The target was the CheW protein from Cyanophyceae, with this sequence: MLILLFYAGKDLYAIEGTHIVEVIPRVSLRKVQHVPEYMAGLFNYRGIILPVIDLCHLIQGTPSRSYLSTRIIIVKHPRQNESLKYLGLMAERVTETLSVSNADIKDSSIRVEDAPYLSGTIVDEKRIIQCIELERLFSDERYACLLMVE

The starting design was a minibinder of 69 residues: QFTIEEIEEEMKIYKKMINKLEELLREIIEEDDDDDDNKEFEILIKKFIREFDDDQQYLYKLFKKAQNQ

This is the structural model for those sequences.
């Protein structure tokens, strides 16, 4: 499978490319009140309003810096027929792609407190890469409630 | 604003990513499998090559603009 690598602080993370719709430059977002600090805002992606999560803020507790390599990774829900279909993921230094097998992903070898969205690790040439489990990002009630307006 | 050095470094990063994806694409085409998963993988790789090439063109415009200042 193809994975896209990015940084949060000094740590390296991965997202499976199959779920990536597009990687776009950092764009202006509509700020939303009364949301967690890691919610960077809302974005109109080709007529679809989606929330943007600042992964650096979520994982490391500090906002993404405005580097030229800071990107928004548009991802789709891994499962069909979900109410929240898309997320934007803001990440620093989107710098590398890698082809790996599922056998290279080791389950839960690194514990990160309050990070259920981190599911596995890959060791690549002495680098430790933490895999993002997109389904857990989508299913987290902290995000889903923002789009369920009735 | 970004410096010329920052723009050049980013352009090198994107060129490296595109080159790796192009190499991977060639390997998949040479295997010539009719597997649907390989066709989806090929489509995904081509998509990223296109998107990163668009980023490279944008970065080149930034580079030219920075040179003229």
């Amino acid at each position: 499978m193809l994975i896209l690598l990015f940084y949060a602080g000094k740590d390296l993370y991965a997202i499976e490319g199959t779920h990536i719709v597009e990687v776009i430059p950092r764009v202006s977002l509509r700020k939303v009140q009364h949301v967690p600090e890691y919610m960077a805002g809302l974005f109109n992606y080709r007529g679809i309003i989606l929330p943007v999560i600042d992964l650096c803020h979520l994982i490391q507790g500090t906002p993404s810096r405005s580097y030229l390599s800071t990107r928004i990774i548009i991802v789709k829900h891994p499962r069909q027929n979900e109410s929240l279909k898309y997320l934007g993921l803001m990440a620093e230094r989107v710098t590398e792609t890698l082809s790996v097998s599922n056998a290279d992903i080791k389950d839960s070898s690194i514990r990160v407190e309050d990070a259920p969205y981190l599911s596995g690790t890959i060791v690549d040439e002495k680098r430790i890469i933490q895999c993002i489990e997109l389904e857990r990002l989508f299913s987290d009630e902290r995000y889903a409630c923002l789009l369920m307006v009735e | 604003q970004f410096t010329i050095e920052e723009i050049e470094e980013e352009m090198k990063i994107y060129k490296k990513m595109i080159n790796k994806l192009e190499e991977l694409l060639r390997e998949i085409i040479e295997e010539d499998d009719d597997d649907d998963d390989n066709k989806e993988f090929e489509i995904l790789i081509k998509k990223f090559i296109r998107e990163f090439d668009d980023d490279q063109q944008y970065l080149y415009k930034l580079f030219k603009k920075a040179q003229n200042q």

The site on CheW combined strand residues, among them Leu2, Glu22 and Glu96, with loop residues such as Tyr67, Leu68 and Thr95. The binder met it with two helices. Its Leu21, Phe41, Leu44 and Phe48 gathered around the target's Leu2, while its Phe2, Ile7, Glu10 and Leu59 surrounded the target's Leu68. Along the first helix, Ile13 and Met17 lay against the target's Thr95. Every structure described here was a prediction, and every statement about binding was inferred from those structures, without any measurement.

The first step changed leucine 21 to phenylalanine, in the binder's first helix, where the leucine had rested on the target's Leu2. Computed binding went down sharply, and the edit was dropped. The variant could not be placed on CheW with confidence. Both side chains are hydrophobic, so the likely trouble was the size and shape of the rigid ring.

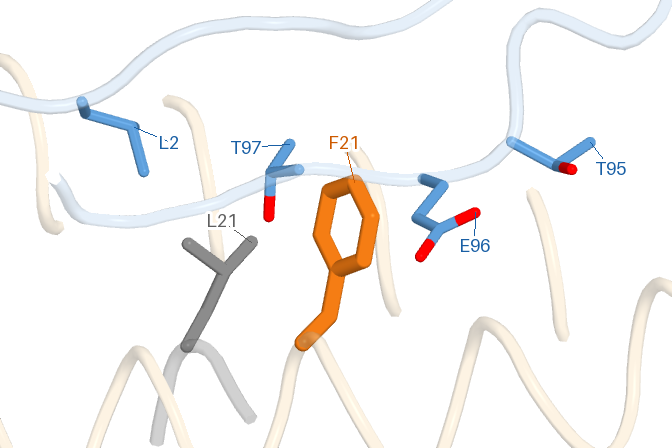
Leucine 21 to phenylalanine is shown near the target's Leu2, Thr95, Glu96 and Thr97, with the old side chain gray, the new one orange and target residues blue. In every panel, a dashed line is a polar contact in that particular model; a bond that most other predictions lack is treated as absent in the text.

The second step made two edits to the starting design, phenylalanine 2 to tryptophan and glutamate 51 to isoleucine. Phe2, in the binder's opening loop, had touched the target's Tyr67 and Leu68, and Glu51, in the second helix, had lain against the target's Glu22. The pair was predicted to be beneficial, and this became the best design so far. Trp2 kept both loop contacts and also reached the target's Ser66, while Ile51 settled on the target's Val23. Elsewhere, the binder's Arg50 formed a salt bridge with the target's Glu22, Phe48 reached the target's Leu4, and Tyr14 hydrogen-bonded to the target's backbone at Val94, although Leu24 left the target's Ser99. A broader ring and the removal of an acid from beside another acid could each have helped, but their effects were not separated.

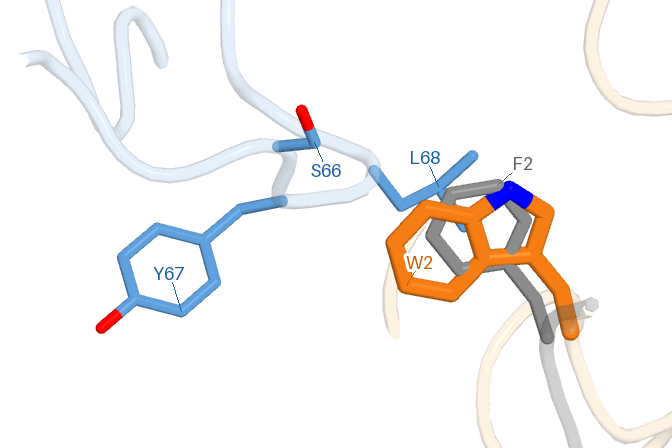
Phenylalanine 2 to tryptophan is shown with the target's Ser66, Tyr67 and Leu68.

Next came glutamate 6 to tryptophan together with leucine 62 to isoleucine. The old residues, one in each helix, had only grazed the target's Leu68. The variant scored far below the best design so far and was set aside. No reliable complex emerged, and such marginal contacts did not explain the loss or show which edit caused it.

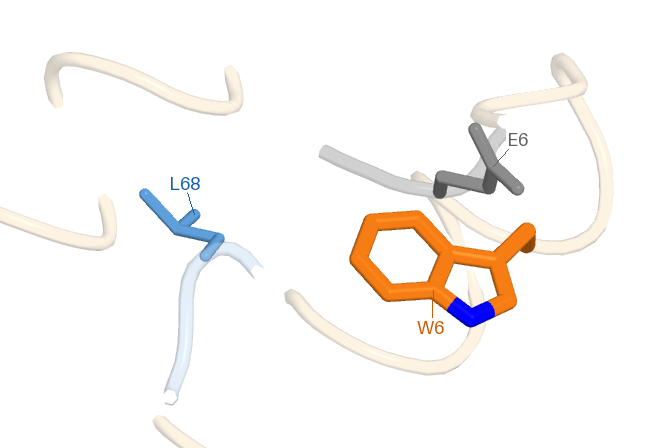
Glutamate 6 to tryptophan appears beside the target's Leu68.

The fourth step changed leucine 44 to threonine, at a point where the second helix met the target's Leu2 and Gly17. Computed binding went up, and the edit was carried forward. Thr44 touched the same two residues, and nearby the binder's Glu40 and Lys47 gained contacts with the target's Thr18 and Ile20, respectively. Glycine has no side chain to hold a partner away, so a shorter residue facing it may have let the helix seat more closely.

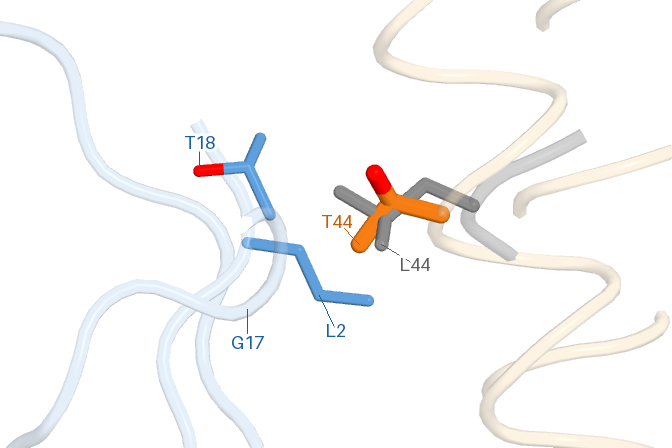
Leucine 44 to threonine is drawn with the target's Leu2, Gly17 and Thr18.

Farther along that helix, arginine 50 to histidine was combined with phenylalanine 52 to isoleucine. Arg50 had formed the salt bridge with the target's Glu22, and Phe52 had leaned on the target's Thr97. The edits were predicted to diminish binding greatly, and neither was kept. The model found no convincing arrangement of the two proteins. Histidine is shorter than arginine and mostly uncharged, and isoleucine covers less surface than phenylalanine, so either edit could have been responsible.

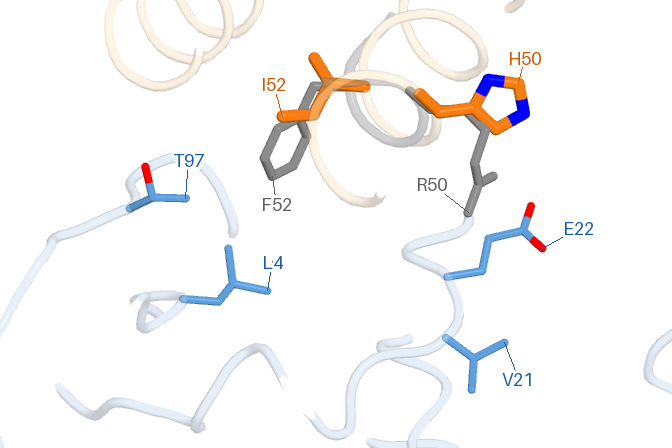
Phenylalanine 52 to isoleucine and arginine 50 to histidine are shown with the target's Leu4, Val21, Glu22 and Thr97.

The sixth step changed leucine 21 to tyrosine, again replacing a side chain that touched the target's Leu2. By the model, this variant was far less likely to bind, so leucine stayed. Its position on the target was uncertain. Two aromatic residues had now fared alike here, which suggested that the space suited a smaller, aliphatic side chain.

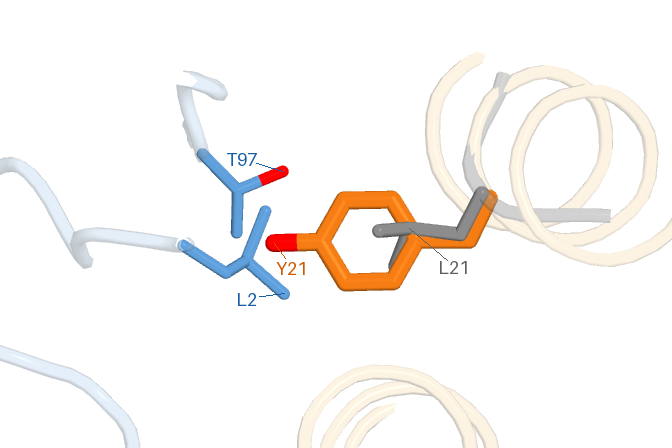
Leucine 21 to tyrosine is shown near the target's Leu2 and Thr97, with the variant laid onto the earlier design's pose.

Glutamate 10 to arginine was then paired with tyrosine 58 to glutamine. In the first helix, Glu10 had contacted the target's Leu68 and Ser69, and in the second, Tyr58 had rested on the target's Pro25. The combination was predicted to be strongly deleterious and was discarded. It gave no trustworthy complex to inspect. One edit reversed a charge and the other removed a ring, and the loss could not be assigned to either alone.

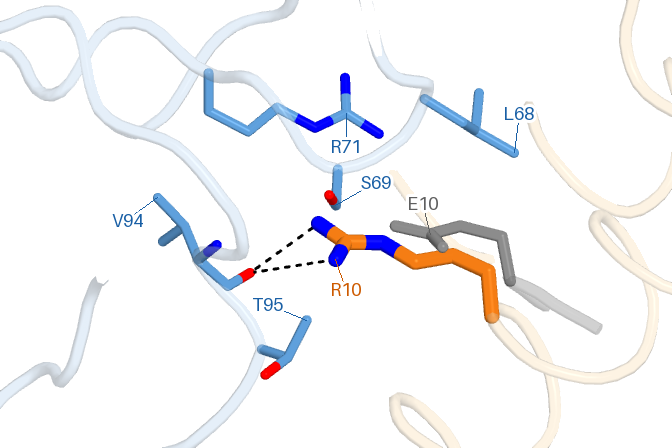
Glutamate 10 to arginine appears with the target's Leu68, Ser69, Arg71, Val94 and Thr95.

The eighth step made a single edit at the contact with the target's Pro25, tyrosine 58 to isoleucine. Computed binding fell steeply, and tyrosine was retained. Ile58 only brushed the proline, and the binder's Tyr14 lost its hydrogen bond to the target's backbone at Val94. Aromatic faces often stack well against proline, and a shorter, branched side chain probably could not supply the same reach or surface.

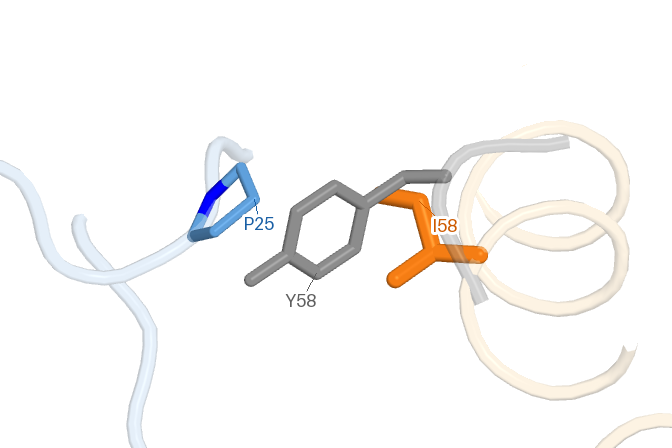
Tyrosine 58 to isoleucine is shown beside the target's Pro25.

The following edit, threonine 44 to serine, removed one methyl group from the residue facing the target's Leu2 and Gly17. The variant scored far below the best design so far and went no further. It could not be docked with any certainty. Since threonine had also outscored leucine, the position seemed to need a compact side chain that still offered some nonpolar surface.

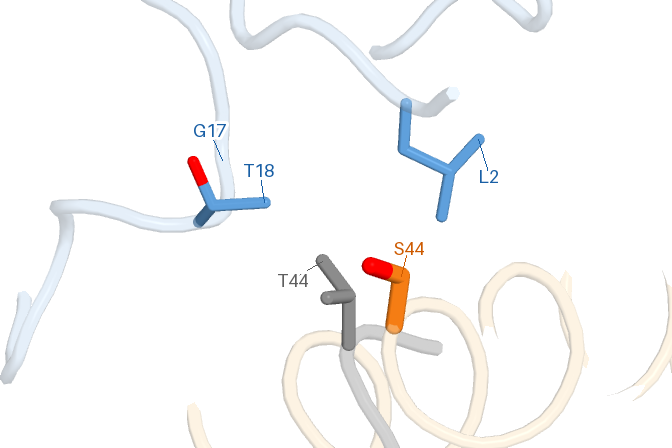
Threonine 44 to serine is drawn with the target's Leu2, Gly17 and Thr18.

The tenth step joined phenylalanine 48 to valine with tyrosine 58 to isoleucine. From the second helix, Phe48 had spanned the target's Leu2, Leu4, Gly17, Ile20 and Thr97, while Tyr58 had touched the target's Pro25. Together the edits were predicted to diminish binding severely, and both were dropped. The binder shifted on CheW, leaving Val48 with only the target's Leu2, although Ile58 did meet the proline. The binder's Tyr14 lost hold of the target's Val94 and Thr95, and its Glu40 left the target's Thr18. Because the edit at position 58 had been very costly alone, the valine's share was unclear.

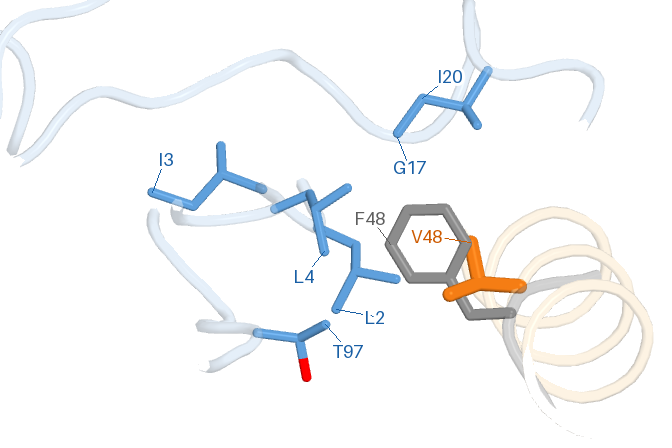
Phenylalanine 48 to valine is shown among the target's Leu2, Ile3, Leu4, Gly17, Ile20 and Thr97.

In the first helix, the next step changed methionine 17 to glutamine. The methionine had lain across the target's Thr95, Glu96 and Thr97. The edit was predicted to boost binding and became part of the best design so far. Gln17 still touched the first two of those residues and now hydrogen-bonded to the backbone of the third, while the binder's Tyr14 lost a hydrogen bond to the target's Arg71. Glutamine is about as long as methionine but ends in an amide, which probably suited the exposed backbone of this polar stretch.

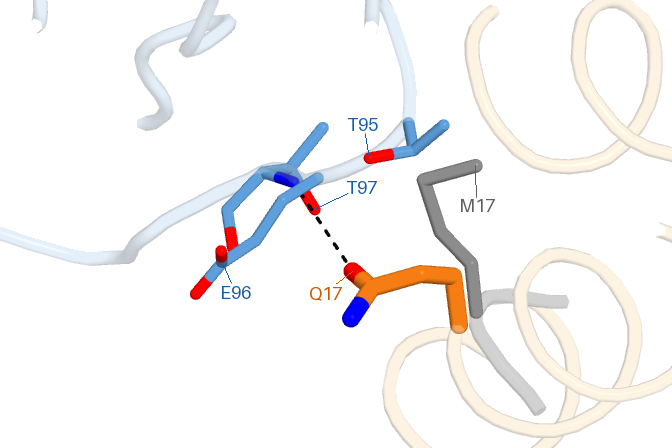
Methionine 17 to glutamine appears alongside the target's Thr95, Glu96 and Thr97.

The twelfth step changed isoleucine 45 to threonine, in the second helix, where the isoleucine had made only glancing contact with the target's Leu2. The edit was predicted to be neutral and was not adopted. Thr45 touched that leucine just as lightly. The binder's Glu10 gained packing against the target's Ser69, while Phe52 and Tyr58 lost contact with the target's Leu4 and Arg71, respectively. Threonine branches as isoleucine does, which may have sufficed at this peripheral position.

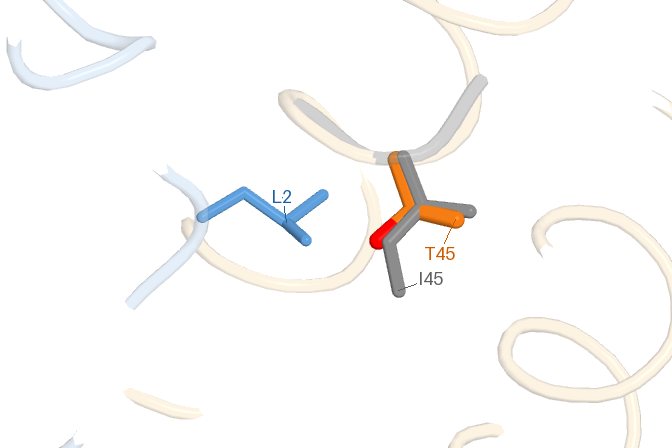
Isoleucine 45 to threonine is shown near the target's Leu2.

Tyrosine 14 to threonine was then tried with aspartate 53 to threonine. Tyr14, in the first helix, had hydrogen-bonded to the target's backbone at Val94 and touched its Thr95, whereas Asp53, in the second, had no lasting contact with CheW. Computed binding stayed about level, so the best design so far was unchanged. Neither threonine engaged the target consistently. The binder's Gln17 gained a hydrogen bond to the target's Thr97, and Arg50 paired with the target's Glu22. Against that, the binder's Glu10 lost its hydrogen bond to the target's Ser69, and Phe52 left the target's Leu4 and Glu96. The gains and losses may have roughly cancelled.

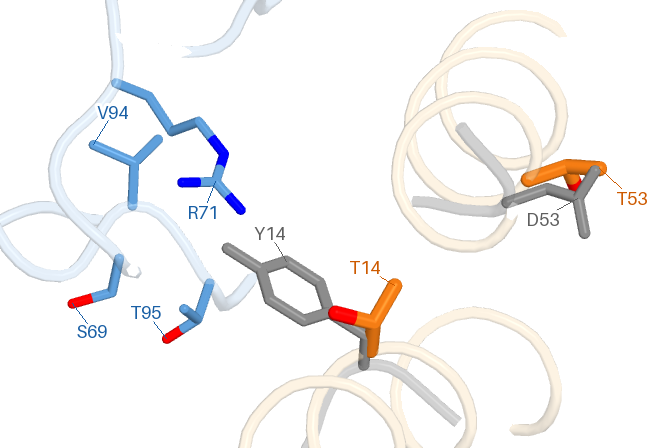
Tyrosine 14 to threonine and aspartate 53 to threonine are drawn with the target's Ser69, Arg71, Val94 and Thr95.

The fourteenth step changed phenylalanine 48 to alanine, removing the ring that lay against the target's Leu2, Leu4, Gly17, Ile20 and Thr97. The variant was less likely to bind, by the model, and phenylalanine remained. Ala48 merely skimmed the target's Leu2 and Thr97, though the binder's Lys47 gained a hydrogen bond to the target's backbone at Thr18. A methyl group presumably left much of this largely nonpolar patch uncovered.

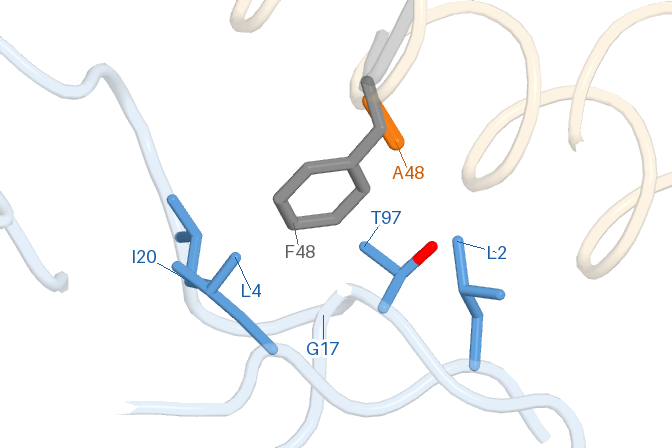
Phenylalanine 48 to alanine is shown among the target's Leu2, Leu4, Gly17, Ile20 and Thr97.

Isoleucine 45 to lysine followed, at the position that lightly touched the target's Leu2. Computed binding went far down, and the edit was rejected. No dependable placement of the binder was found. Since threonine had been tolerated, losing isoleucine was an unlikely explanation. More plausibly, a long, charged side chain disturbed the hydrophobic cluster around that leucine or the binder's own packing.

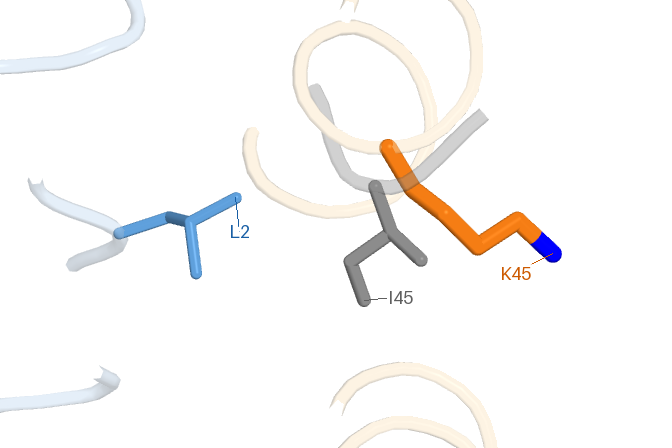
Isoleucine 45 to lysine appears near the target's Leu2.

The sixteenth step changed glutamine 17 to asparagine. The glutamine had touched the target's Thr95 and Glu96 and bonded to its backbone at Thr97. The variant scored about the same as the best design so far, which kept its glutamine. Asn17 still contacted the target's Glu96 but bonded to the backbone at Thr95 instead. The binder's Lys20 also gained a salt bridge with that glutamate, and its Glu10 gained packing against the target's Ser69. An amide of either length apparently could find a backbone partner here.

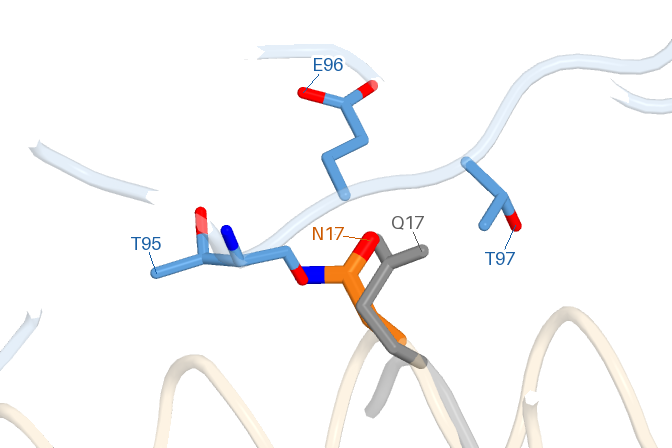
Glutamine 17 to asparagine is drawn with the target's Thr95, Glu96 and Thr97.

Another step changed tyrosine 58 to lysine. By then the tyrosine lay against both Pro25 and Arg71 of the target. The edit was predicted to be deleterious and was left out. Lys58 scarcely reached the proline. The binder's Tyr14 traded its bond to the target's Val94 for contacts with the target's Arg71, Glu10 touched the target's Ser69 without hydrogen-bonding to it, and Phe52 left the target's Leu4. As with isoleucine, the missing ring was a likely cause, and a positive charge near the arginine may have contributed.

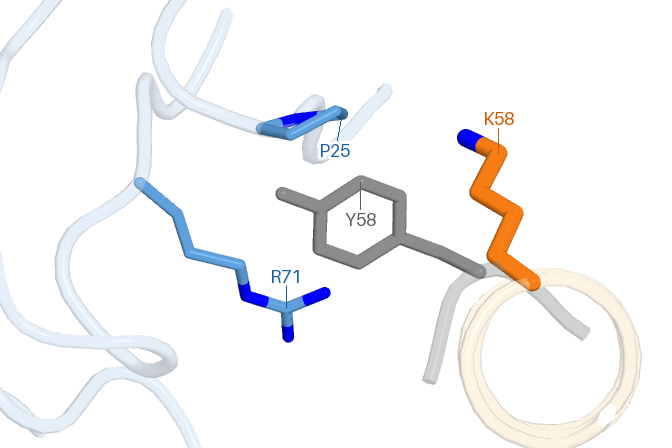
Tyrosine 58 to lysine is shown with the target's Pro25 and Arg71.

The eighteenth step tried tyrosine 14 to threonine alone, replacing the residue that touched the target's Thr95 and bonded to its backbone at Val94. The edit was predicted to be neutral and was not carried forward. Thr14 made no persistent contact with CheW. As in the earlier pairing, the binder's Gln17 gained a hydrogen bond to the target's Thr97, Glu10 lost one to the target's Ser69, and Phe52 left the target's Leu4 and Glu96. The tyrosine's contacts therefore seemed dispensable, so losing its hydrogen bond probably did not explain the results at position 58.

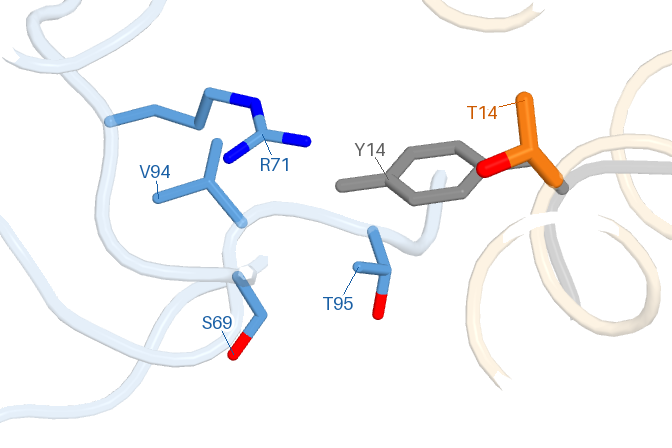
Tyrosine 14 to threonine appears with the target's Ser69, Arg71, Val94 and Thr95.

The best design overall carried four edits: phenylalanine 2 to tryptophan, methionine 17 to glutamine, leucine 44 to threonine and glutamate 51 to isoleucine. Its computed binding was far above that of the starting design, and its interface was predicted with confidence. Its sequence was: QWTIEEIEEEMKIYKKQINKLEELLREIIEEDDDDDDNKEFEITIKKFIRIFDDDQQYLYKLFKKAQNQ

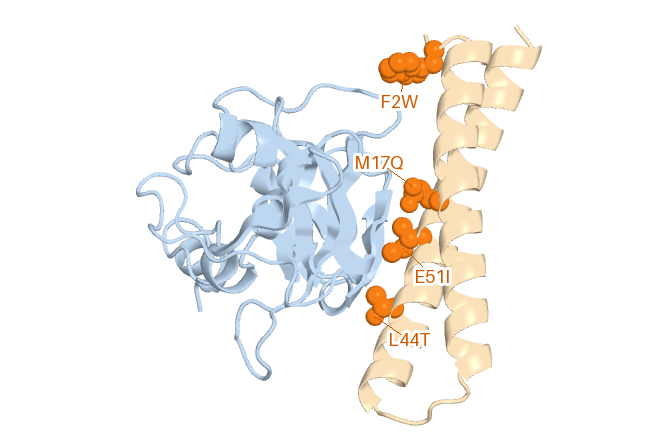
The whole final complex is shown with the target pale blue, the binder pale orange and the side chains that differ from the start as orange spheres.

The predictions favored a closely fitted, mostly nonpolar surface around the target's Leu2, formed by the binder's Leu21, Phe41, Thr44 and Phe48. Position 21 did best with leucine, position 48 with a broad aromatic ring, and position 44 with threonine over both a larger and a smaller residue. They also favored tyrosine at binder position 58, against the target's Pro25, and an amide at binder position 17, able to hydrogen-bond to the target's backbone at Thr95 or Thr97. Trp2 on the target's Tyr67 and Leu68, and Ile51 on the target's Val23, were favored as a pair. The binder's Glu10, Arg50 and Phe52 seemed worth preserving, though they were changed only in combinations, and the salt bridge from its Asp55 to the target's Arg71 went untested. Binder positions 14, 45 and 53 accepted threonine with little predicted change. The choices to avoid, by the model, were aromatic rings at position 21, serine at 44, lysine at 45, and the loss of the ring at 48 or 58.